Interviewer: The target is a DUF1488 family protein from Bordetella: MFDETARFSPNPKGVAFAFDDRGGDPCVGWVSVDALAELMGKDLSQSEALAAYEKHFCRIHAIVERKISVSQGSRVFVEDLFGA

The starting nanobody, numbered sequentially, is: QVQLVESGGGSVQAGGSLRLSCAASGSTSSIFAVGWFRQAPGKEREGVAALIKIIGFTYYADSVKGRFTVSLDNAKNTVYLQMNSLKPEDTALYYCAASTKFIYKILSAKEYDYWGQGTQVTVSA

Folding the sequences together gives this model.
């Protein structure tokens, strides 16, 4: 899935992206490079991190929606890949 | 800590334009986001536009899309709100706000830690 809003965000390293929540409010999400690397099974350059985000778009956004529903924010870390 | 000072408010006829300025000082390198908010008498403060500084994202409330533009001058640590095609319903006290931490609801006032004093915008019919 191509997402033209996605940007590499340094310190801490991650990919930031825009989305609207279910109420239509504009939001920012973020996924760590470490989480993207876990999904890809290798270390990632900046451009590879953007590509990994696009490859795993649906899973990352599903995690964000789940975390929002339990008031855990919109950032995705490695531990979020494993259910909690 | 961050200090914010708004300027550029005033009175204008409907259809006119105004440019608001928000000058930031202090620990400005820590700013994650800057937002413009407005409050009309008897109403709750509402998000109008925002900029996520590190990645350059800009967002607008539906009521101002296509009419308002937010921009940043890094050299001056100043964020602008260009307001075009102004309507009487844009009349409000306009505030600049900043967050030094990650926020996810970009137009939610609760997400922002630092606030300016406000600048009045009045649009006459």

Designer: Every structure and every effect on binding discussed here is predicted by computation rather than measured.

Interviewer: What does F57->H do in the binder's CDR2?

Designer: It ranks about the same, so the starting sequence remains the working design. Histidine lies against the target's T5 and A18 just as phenylalanine does, suggesting that this spot tolerates a more polar ring.

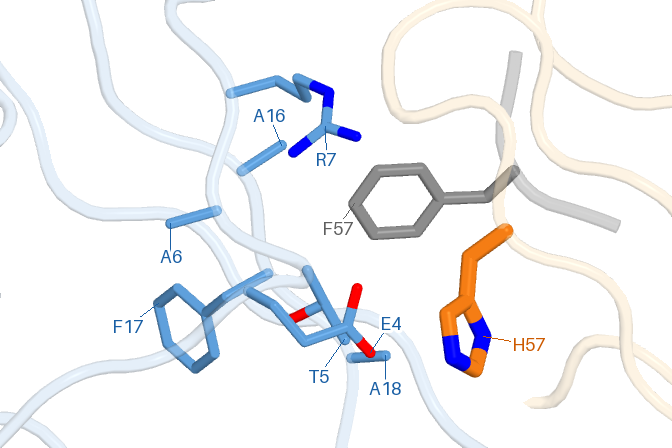
F57->H near target T5 and A18, with the old side chain gray, the new one orange and target residues blue. Dashes in these pictures mark polar contacts in a single prediction; a bond that most other predictions lack is treated as absent in the text.

Interviewer: And F102->L/L107->Y, in CDR3?

Designer: The ranking holds level, and neither substitution is kept. Leucine retains the target's W30 and R75 but trades V28 and G29 for P12. Tyrosine at 107 meets target P26 as leucine does, while binder F57 loses target A18. Gains and losses may cancel.

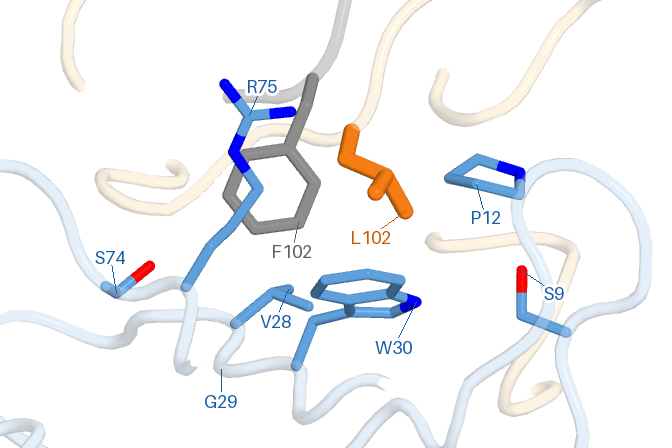
F102->L with target P12, V28, G29, W30 and R75.

Interviewer: What about F102->G?

Designer: That ranks worse and is dropped. The phenylalanine covers the target's V28, G29, W30 and R75, whereas glycine yields no reliable model of the complex. Removing the side chain probably costs buried surface and loosens the loop.

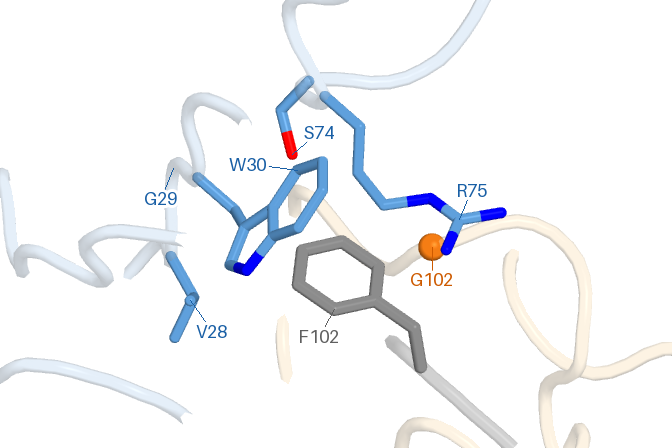
F102->G with target V28, G29, W30 and R75.

Interviewer: How does I55->V/F57->S fare in CDR2?

Designer: It ranks worse, so both are discarded. Valine keeps the target's R7 and A16 but loses S9, and serine only grazes T5 and A18, where the ring sits snugly. Both side chains shrink, plausibly leaving this strand surface less covered, though their effects cannot be separated.

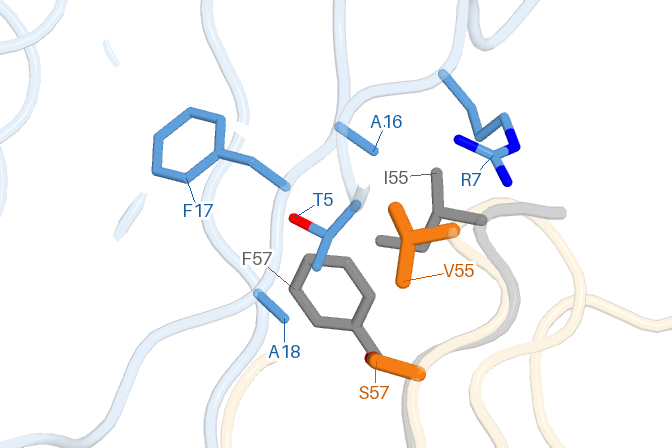
I55->V/F57->S near target T5, R7, A16 and A18, with the old binder laid onto the new pose.

Interviewer: And F57->L?

Designer: This ranks better and becomes the working design. Leucine stays on the target's T5 and exchanges A18 for R7. Binder Y59 gains target V28, while binder F102 loses G29. A flexible hydrophobic side chain may fit these particular neighbors well, but the contacts show no obvious cause.

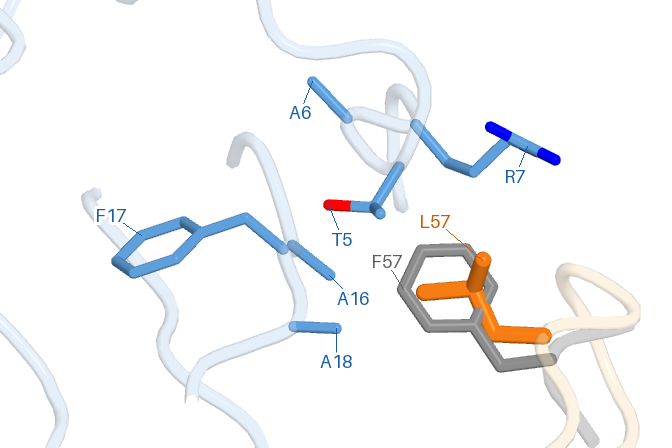
F57->L with target T5, R7 and A18.

Interviewer: What happens with K105->M/I106->V in CDR3?

Designer: The pair ranks worse and is set aside. Lysine forms salt bridges with the target's D21 and D25, while uncharged methionine merely rests against D25. Valine preserves isoleucine's backbone hydrogen bond to target P26 and its packing with P26 and V28. The lost polar pairing is the likelier cause, though neither substitution is tested alone.

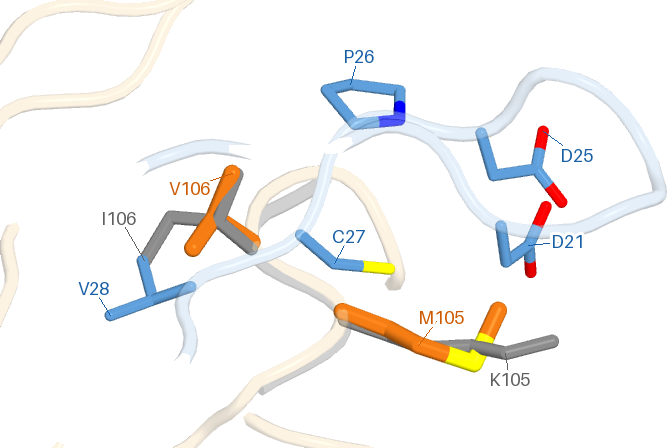
K105->M/I106->V with target D21, D25, P26 and V28.

Interviewer: What about K105->Y?

Designer: It ranks worse, and lysine stays. Tyrosine replaces the salt bridges with a hydrogen bond to the target's D21 and packing against D25 and C27. Other contacts shift both ways, and notably the neighboring binder Y104 loses target C27. In this setting, the ring apparently fails to repay the lost charge.

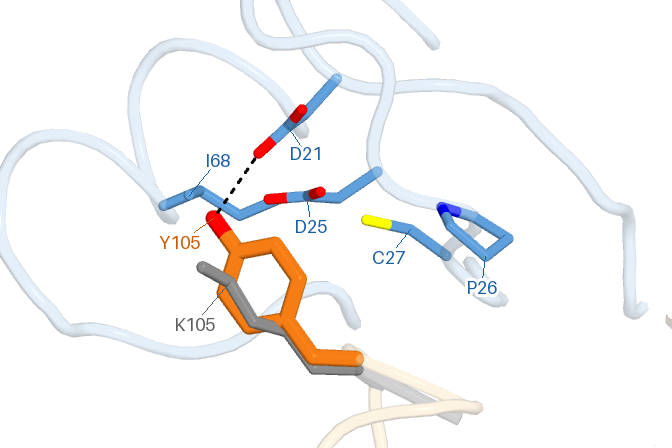
K105->Y with target D21, D25 and C27.

Interviewer: And I103->Y, also in CDR3?

Designer: The ranking is essentially unchanged, so isoleucine remains. Either side chain only skims the target's V28. Elsewhere, binder Y59 gains target C27, while binder F102 and I106 lose W30 and V28 respectively, with no net benefit.

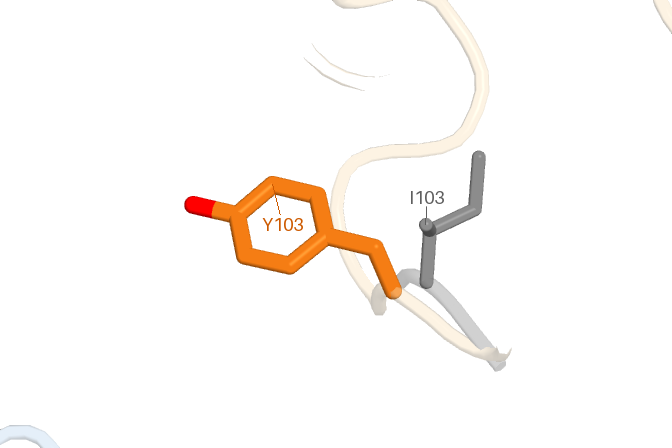
I103->Y, with no target residue close enough to draw.

Interviewer: How about I103->M?

Designer: It too ranks about the same and is not adopted. Methionine, like isoleucine, hardly reaches the target's V28. With branched, aromatic and flexible side chains faring alike, this position seems peripheral.

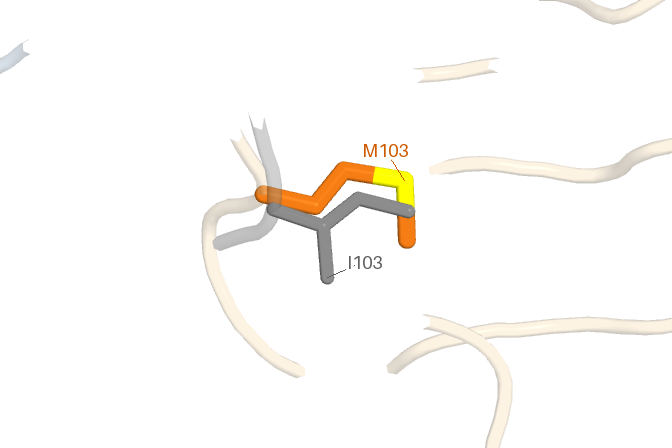
I103->M, with no target residue near enough to show.

Interviewer: What does I55->M do in CDR2?

Designer: It ranks better and joins the working design. Isoleucine here touches the target's R7 and S9. Methionine spreads across T5, R7, A16, F17 and A18, and its backbone hydrogen-bonds to R7. Binder I54 takes over target S9, although binder L57 and Y59 give up some contacts. The long, unbranched side chain probably follows the strands more closely.

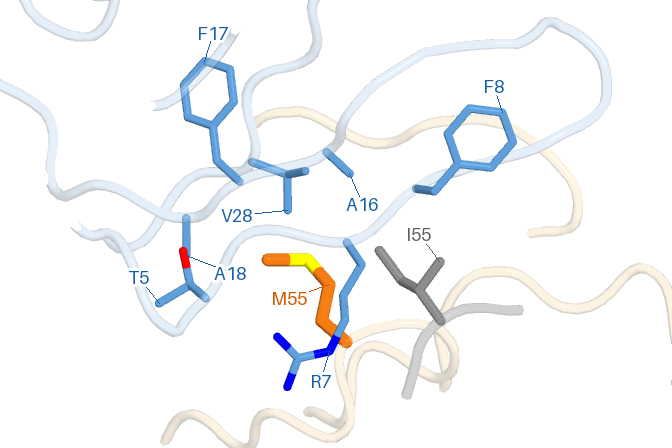
I55->M with target T5, R7, A16, F17 and A18.

Interviewer: And Y104->T in CDR3?

Designer: Threonine ranks better and is carried forward. It keeps tyrosine's packing with the target's C27, I68 and S74, along with the backbone hydrogen bond to V28, and adds a hydrogen bond to S74. Binder F102 now reaches that serine too. A compact side chain seems to suit this space between strand, helix and loop, with its hydroxyl near a partner.

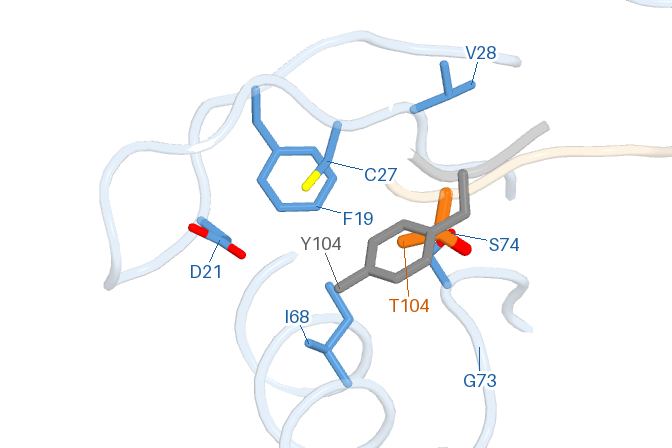
Y104->T with target C27, V28, I68 and S74.

Interviewer: What comes of F102->Y?

Designer: The design ranks worse, so phenylalanine stays. Tyrosine holds the target's W30 and R75 but loses V28, G29 and S74. The added hydroxyl may push the ring out of its seat.

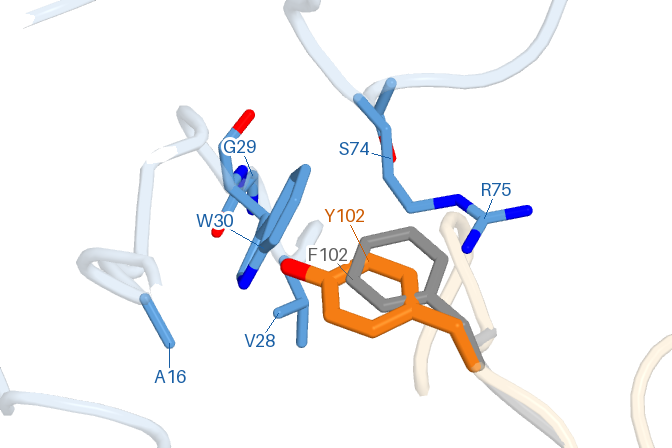
F102->Y with target V28, G29, W30, S74 and R75.

Interviewer: And I54->S in CDR2?

Designer: That ranks worse and is not kept. Isoleucine leans on the target's S9, whereas serine makes no lasting contact. Even this small patch of packing appears useful.

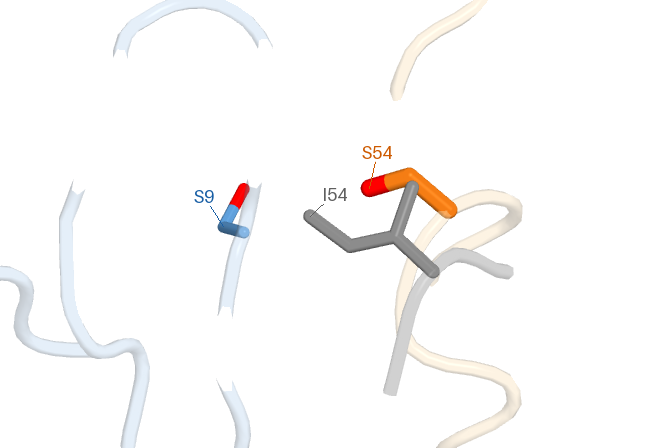
I54->S with target S9.

Interviewer: What does K105->Y do in the current working design?

Designer: This time it ranks better and is adopted. Tyrosine again trades the salt bridges for a hydrogen bond to the target's D21, and lies against D21, D25 and C27. Binder F102 loses target S74. The binder has gained M55 and T104 since the earlier attempt, and the smaller neighbor at 104 may let the ring settle, though M55 could also matter.

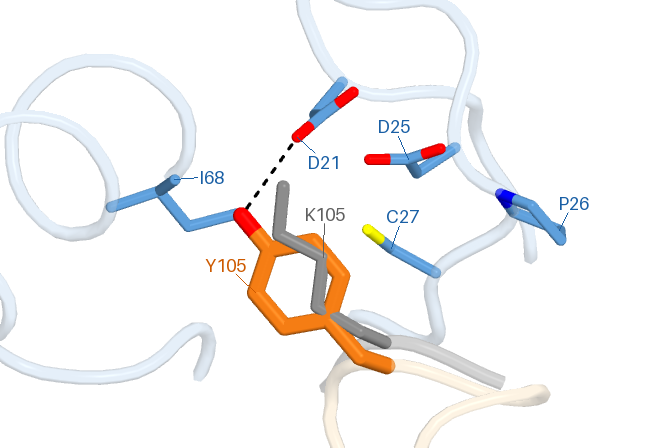
K105->Y beside target D21, D25 and C27.

Interviewer: How does L57->F fare?

Designer: It ranks worse, leaving leucine in place. Leucine touches only the target's T5, while phenylalanine extends to A6, R7, A16 and F17 as well. The contacts do not explain the result, and broader coverage is evidently no guarantee of a better fit.

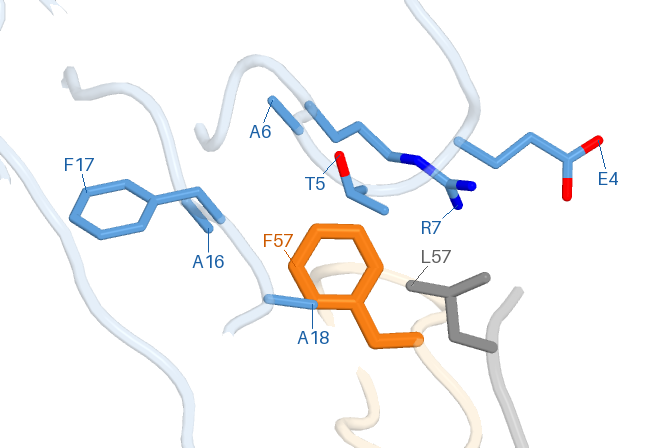
L57->F with target T5, A6, R7, A16 and F17.

Interviewer: What about F102->I/T104->Y?

Designer: Together they rank far worse, and both are rejected. Isoleucine keeps only W30 of the ring's target partners. Tyrosine retains the backbone bond to target V28 but loses C27 and the hydrogen bond to S74, resting against G73 and S74. In CDR2, I52 loses target V28 and M55 loses T5 and R7, although I54 gains a backbone bond to R7. The disturbance spans both loops and cannot be pinned on either substitution.

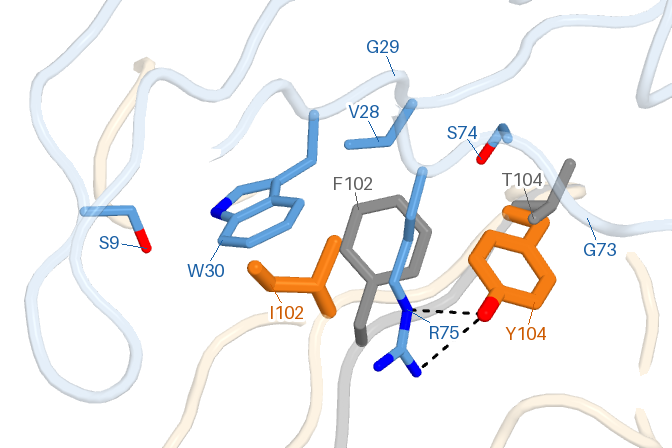
F102->I/T104->Y with target V28, G29, W30, G73, S74 and R75.

Interviewer: And L57->F/L107->I?

Designer: This combination ranks better and becomes the working design. Phenylalanine keeps the target's T5 and adds A18, while isoleucine meets P26 as leucine does. Since L57->F alone ranks worse on the same background, I107 makes the difference, by itself or in partnership with the ring. Its branching might steady CDR3, but its contacts reveal no reason.

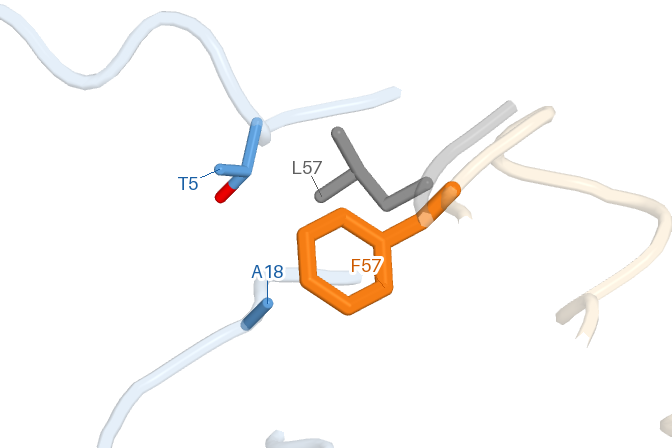
L57->F with target T5 and A18.

Interviewer: What does Y59->F do in CDR2?

Designer: It ranks worse, so tyrosine is retained. Phenylalanine keeps the target's P26 and adds M1 and F2. Binder M55 and F57 find new partners, but M55 loses target T5 and R7, and binder I54 loses S9. Removing the hydroxyl seems to shift the loop off useful contacts.

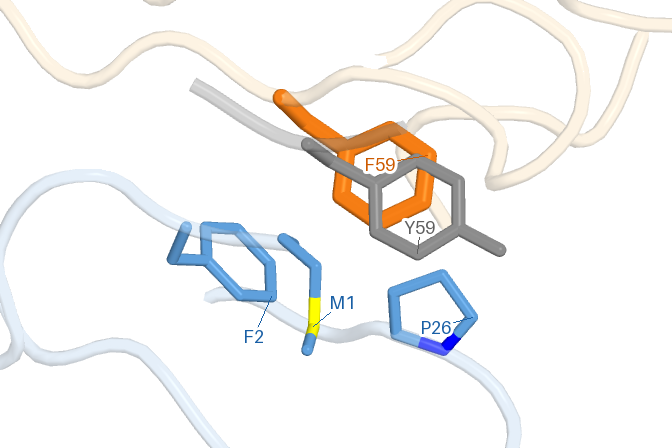
Y59->F with target M1, F2 and P26.

Interviewer: And F57->Y?

Designer: There is no real change in rank, and phenylalanine stays. Both rings lie against the target's T5 and A18, so the hydroxyl appears to add little.

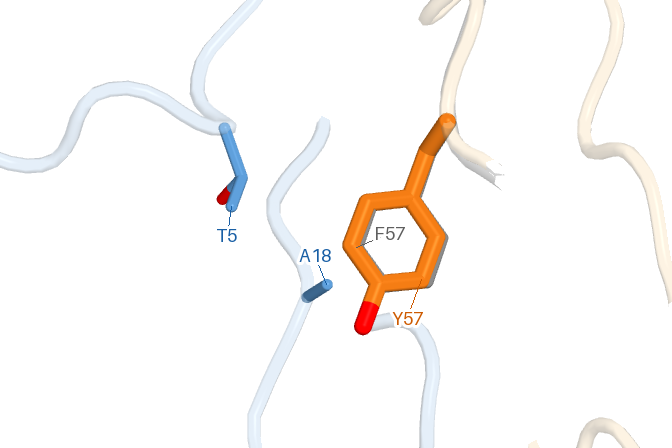
F57->Y with target T5 and A18.

Interviewer: Which design is best overall?

Designer: The one carrying I55->M/Y104->T/K105->Y/L107->I, with position 57 back at its original phenylalanine. It ranks far better than the start, and its interface is predicted with confidence. Its sequence is: QVQLVESGGGSVQAGGSLRLSCAASGSTSSIFAVGWFRQAPGKEREGVAALIKIMGFTYYADSVKGRFTVSLDNAKNTVYLQMNSLKPEDTALYYCAASTKFITYIISAKEYDYWGQGTQVTVSA

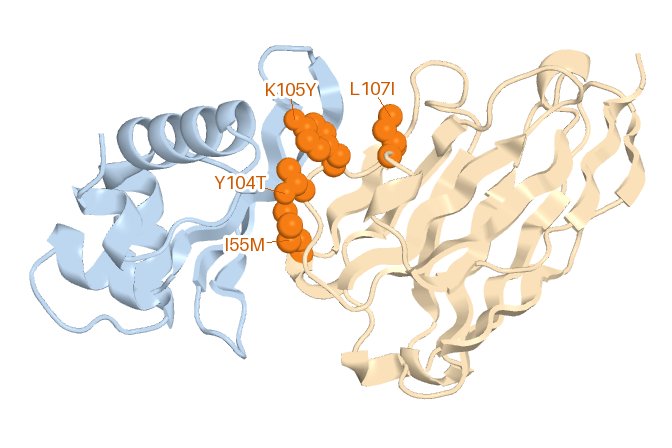
The final complex, with the target pale blue, the binder pale orange and side chains that differ from the start as orange spheres.

Interviewer: What does this target want from a binder?

Designer: The predictions favor a CDR3 that pairs with the target's strand, through backbone hydrogen bonds from binder 104 to V28 and from binder 106 to P26. They favor phenylalanine at 102 across the target's V28, G29, W30 and R75, and threonine at 104 bonding to S74. Position 105 does best with a hydrogen-bonding partner for target D21, lysine in the earlier setting and tyrosine once M55 and T104 are present. Isoleucines at 106 and 107 cover target P26, while 103 tolerates variety.

In CDR2, the predictions favor methionine at 55 stretched over the target's strands, I54 against S9 and Y59 against P26, with I52 resting on V28 throughout the favored designs. Position 57 accepts leucine or a ring near target T5, the preference depending on the rest of the binder.

They argue against glycine or tyrosine at 102, serine at 54, phenylalanine at 59, and shrinking 55 and 57 together. Extra contacts alone do not promise stronger predicted binding, and a substitution that ranks worse in one setting can rank better in another.